User: The target is an archaeal type II toxin-antitoxin system mRNA interferase toxin of the RelE/StbE family. How does this 91-residue minibinder sit on it?

Target: MDAEFKIILSNKFDKTFSQLDRVSQKRIVERLKDLSKNPKSGKPLKGRFKGIRSLRVGKYRILYDIQEDHLIIVVIAMGHRKRVYD

Starting design: MPPFDSEEVARKAIRGEPLRIRVDPGDRRARRALARLARRLARRARRRARRNPRAARELARLARAIRTLLLFGWGEVEQRDGGYHFGPPRQ

Reply: The binder's third strand pairs with a target strand: Tyr84 and Phe86 form backbone hydrogen bonds with target Leu9 and Ile7, while His85 rests on target Ile8. From the binder's third helix, Arg64 forms a salt bridge with target Asp14, and Leu71 and Phe72 cover a patch around target Val29. The binder's loop residue Trp74 lies against target Ile7, Lys33 and Ser36. All structures and effects described here are computed, not measured.

User: What does G87S do?

Reply: It is predicted to improve binding and becomes the running best. Glycine only grazes target Lys6, whereas serine packs against it, as binder Pro88 now does. Serine may also steady the strand.

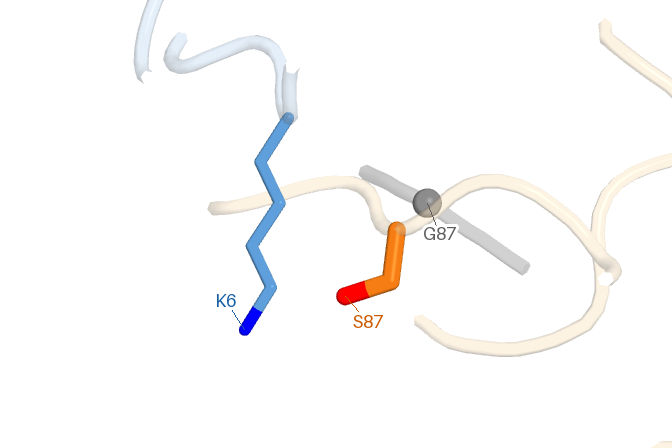
G87S beside target Lys6, with old side chains gray, new ones orange and target residues blue. Throughout, dashed lines are the polar contacts of just the one model drawn; the text goes by what most predictions agree on, which may be fewer bonds.

User: And L71I, in the helix?

Reply: This mutation is expected to reduce affinity, so leucine stays. Leu71 touches target Phe17 and Val29, while the mutant has no reliable pose. Isoleucine's branching near the backbone may suit this helix less well.

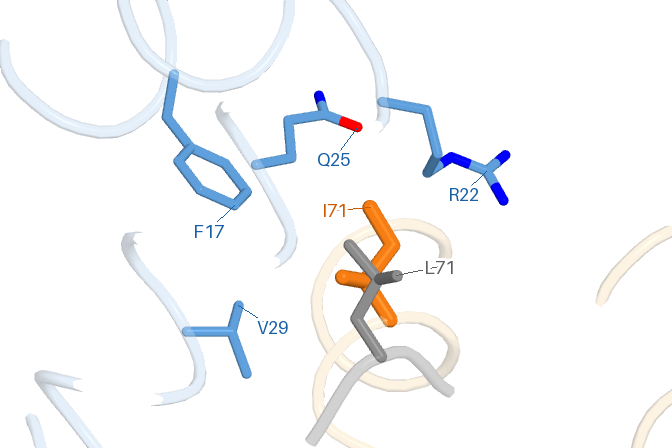
L71I with target Phe17, Arg22, Gln25 and Val29.

User: How does W74G fare?

Reply: It scores below the running best. Glycine removes the ring that covers target Ile7, Lys33 and Ser36, which may be why the mutant cannot be placed with confidence.

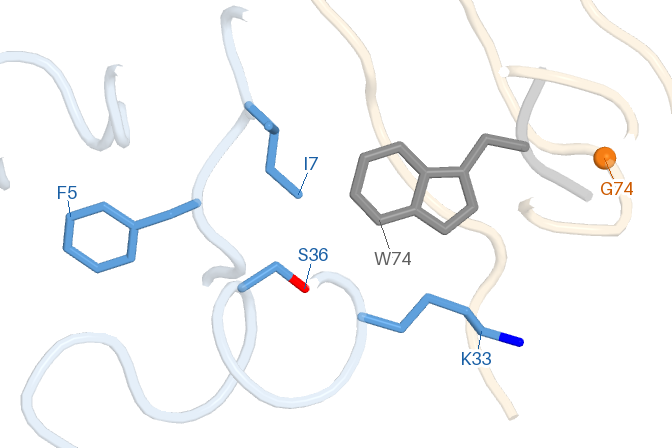
W74G with target Phe5, Ile7, Lys33 and Ser36.

User: What about R61E?

Reply: It is predicted to impair binding severely. Binder Arg61 hydrogen-bonds to and packs against target Asn11. The mutant's pose is uncertain, but glutamate could be repelled by nearby target Asp14.

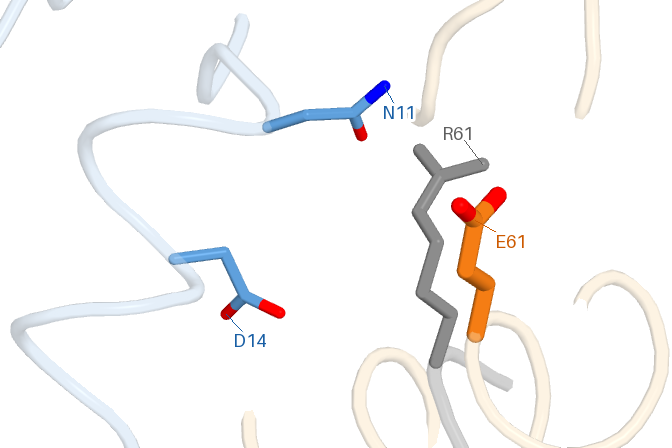
R61E near target Asn11 and Asp14.

User: What happens with Y84L?

Reply: It is predicted to boost binding greatly and is carried forward. In the running best, Tyr84 only brushes the target strand; leucine restores the backbone hydrogen bond to target Leu9. Better strand pairing may outweigh the packing lost between binder Arg64 and target Asp14, and between binder Leu71 and target Phe17.

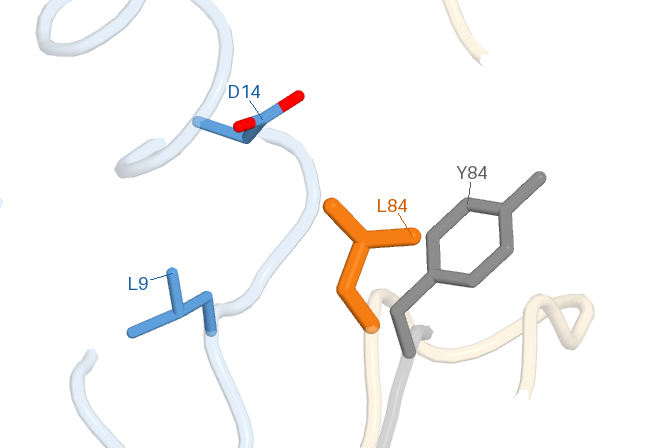
Y84L with target Leu9 and Asp14.

User: And F86L?

Reply: This mutant scores far below the running best. The residue's backbone hydrogen bond moves from target Ile7 to Leu9, and binder Leu71 loses target Val29, suggesting that the strands slip out of register.

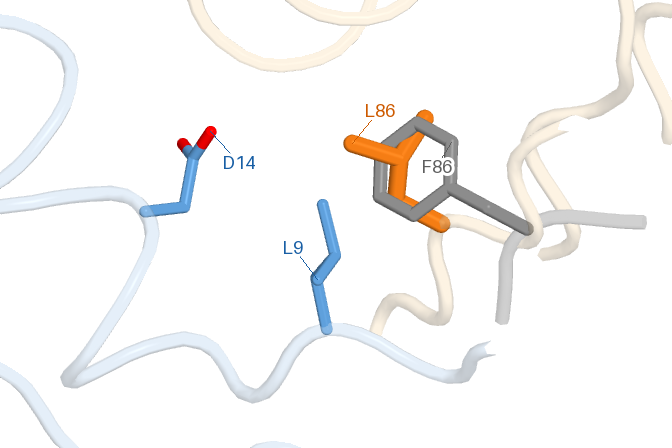
F86L near target Leu9 and Asp14, with the old binder laid onto the new pose.

User: What is the effect of H85L?

Reply: It is expected to enhance affinity and joins the running best. Histidine touches target Ile8; leucine reaches target Lys6 too, plausibly suiting the hydrocarbon parts of both. Binder Gly82 also gains a backbone hydrogen bond with target Asn11.

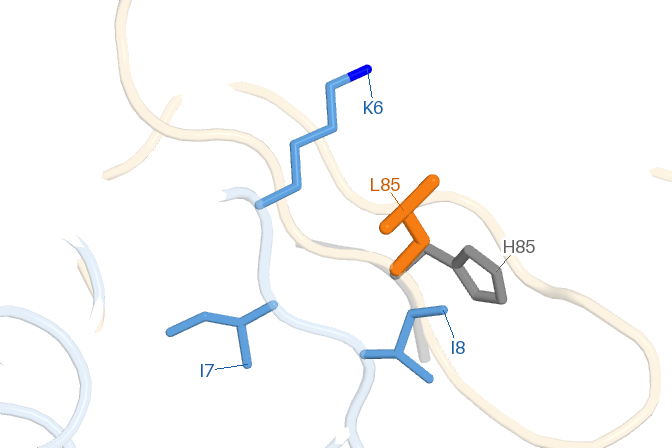
H85L with target Lys6, Ile7 and Ile8.

User: How about F72L?

Reply: The mutation is predicted to be helpful and is kept. Leucine retains the packing on target Val29 and Lys33 and the backbone hydrogen bond to the latter, but gives up target Ile7 and Leu32. The contacts alone do not explain the gain.

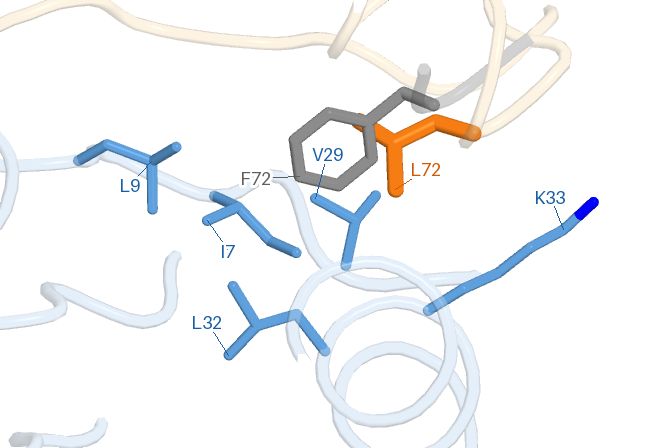
F72L with target Ile7, Leu9, Val29, Leu32 and Lys33.

User: What does F86K do?

Reply: It is predicted to diminish binding sharply, and no dependable pose emerges. Phe86 bonds to the backbone of target Ile7 and leans on target Leu9, a nonpolar setting that probably disfavors a charge.

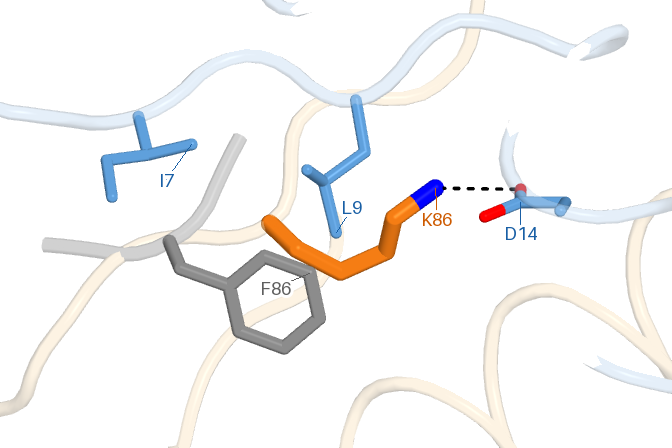
F86K with target Ile7, Leu9 and Asp14.

User: And G82H?

Reply: It is predicted to be harmless but no real gain, so glycine stays. Either residue hydrogen-bonds to target Asn11 through the backbone, which needs no particular side chain.

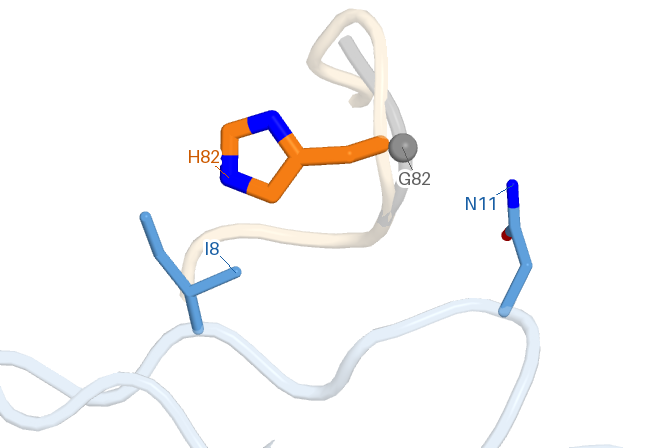
G82H near target Ile8 and Asn11.

User: What about its neighbor, with G83T?

Reply: That is expected to reduce affinity. Gly83 skims target Leu9, Ser10 and Asn11, while threonine skims only Leu9. The strand may need glycine's small size or flexibility here.

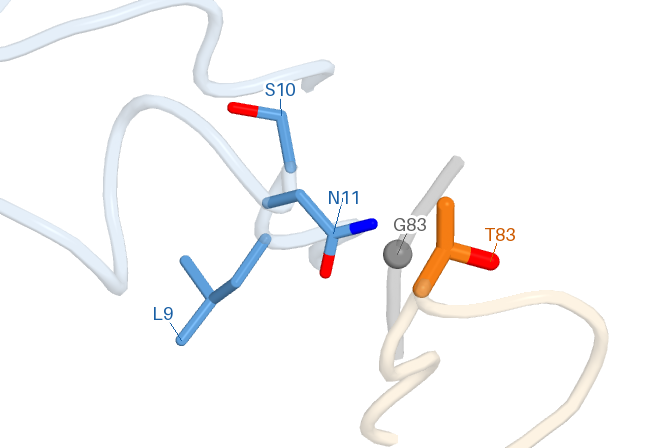
G83T with target Leu9, Ser10 and Asn11.

User: How does R67I compare?

Reply: It scores below the running best. Binder Arg67 packs against target Arg22 despite their like charges, and isoleucine makes no lasting contact. That packing seems to be worth more than relief from repulsion.

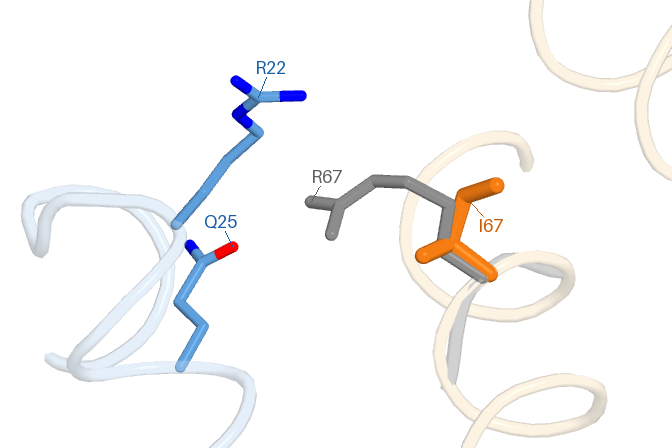
R67I with target Arg22 and Gln25.

User: And P88I?

Reply: It is predicted to be very harmful. Pro88 nestles against target Glu4, Phe5 and Lys6, whereas the mutant's placement is unresolved. Proline's rigid ring may hold the loop in shape at the strand's end.

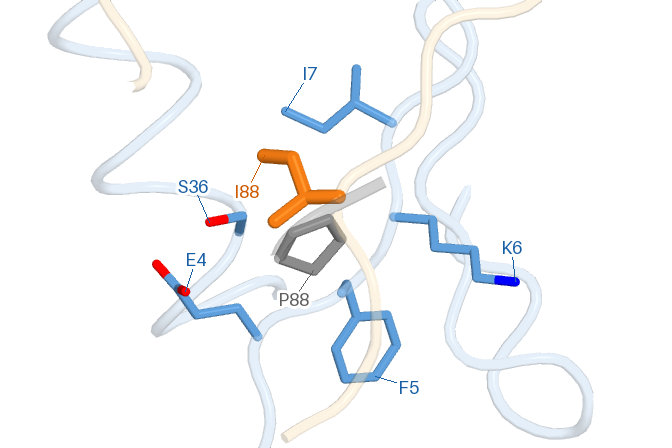
P88I laid onto the earlier design's pose, with target Glu4, Phe5, Lys6, Ile7 and Ser36.

User: What happens with G83E?

Reply: It is predicted to impair binding. Glutamate trades glycine's light contacts for a glancing one with target Ile8, and binder Gly82 loses its hydrogen bond to target Asn11. As with threonine, a side chain may disturb the local backbone.

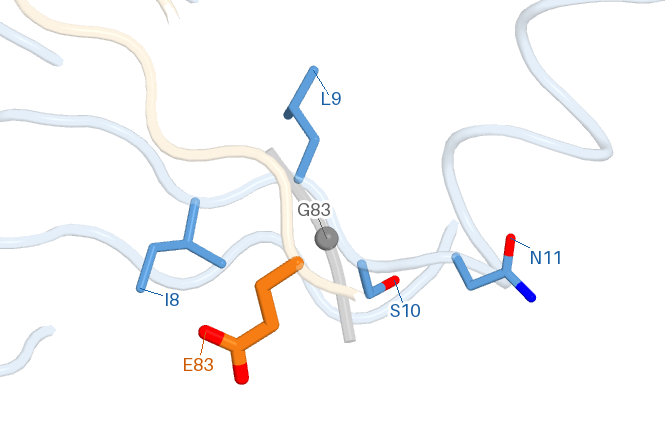
G83E with target Ile8, Leu9, Ser10 and Asn11.

User: How does F86I fare?

Reply: Predicted affinity is about unchanged, so Phe86 stays. Isoleucine keeps the backbone bond to target Ile7 and packs on both Ile7 and Leu9. Binder Arg61 gains packing on target Asn11 and Asp14, while binder Gly82 loses its hydrogen bond. Isoleucine and phenylalanine both favor strands more than leucine or lysine does, which may explain the pattern here.

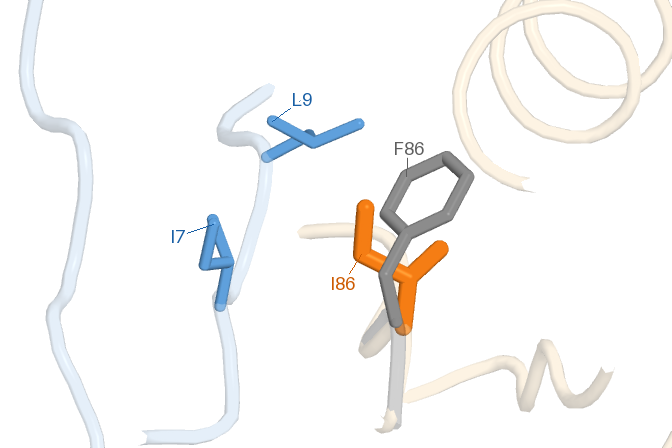
F86I with target Ile7 and Leu9.

User: What about W74I?

Reply: It is expected to reduce affinity greatly. Trp74 rests on target Ile7 and Ser36, and the mutant finds no convincing pose. Together with the glycine mutant, this suggests that the broad ring matters beyond simply being hydrophobic.

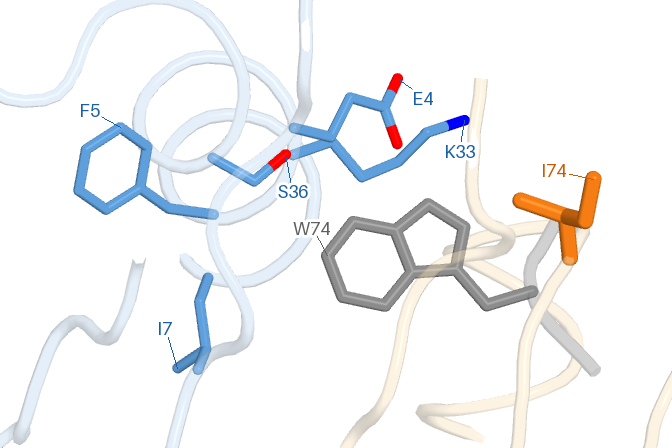
W74I with target Glu4, Phe5, Ile7, Lys33 and Ser36.

User: And L84Y?

Reply: It scores above the running best and is adopted. The backbone bond to target Leu9 persists, and binder Arg61 gains packing on target Asn11. This undoes Y84L, but Leu85 and Leu72 are now present, so the preference at position 84 seems to depend on the rest of the binder.

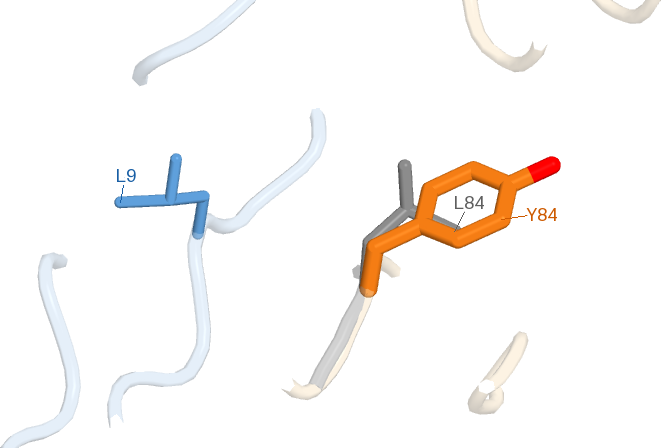
L84Y beside target Leu9.

User: Which design is best overall?

Reply: The one carrying F72L, H85L and G87S scores far above the start and has a confidently predicted interface.

Its sequence is: MPPFDSEEVARKAIRGEPLRIRVDPGDRRARRALARLARRLARRARRRARRNPRAARELARLARAIRTLLLLGWGEVEQRDGGYLFSPPRQ

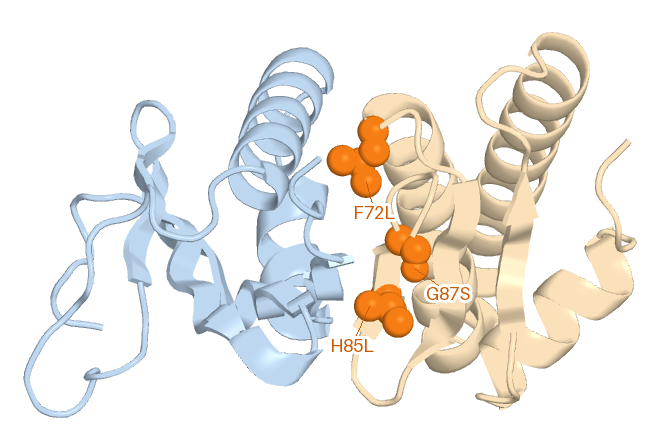
The whole final complex, with the target pale blue, the binder pale orange and side chains that differ from the start as orange spheres.

User: What does this target want from a binder?

Reply: The predictions favor a strand paired with the target's own, with backbone hydrogen bonds from binder positions 82, 84 and 86 to target Asn11, Leu9 and Ile7. Along this stretch of the binder, they prefer glycine at 83, leucine at 85 over target Lys6 and Ile8, a strand-forming hydrophobic residue such as phenylalanine or isoleucine at 86, serine at 87 and proline at 88. Position 82 accepts glycine or histidine, and 84 takes tyrosine or leucine according to context.

On the binder's helix, they favor leucines at 71 and 72 around target Val29, followed by tryptophan at loop position 74 against target Ile7 and Ser36. Binder Arg61, Arg64 and Arg67 meet the polar target residues Asn11, Asp14 and Arg22, though no mutant tests Arg64.

The largest predicted losses come from glutamate at binder position 61, leucine or lysine at 86, and isoleucine at 74 or 88. The predictions also argue against isoleucine at 67 or 71, glycine at 74, and threonine or glutamate at 83.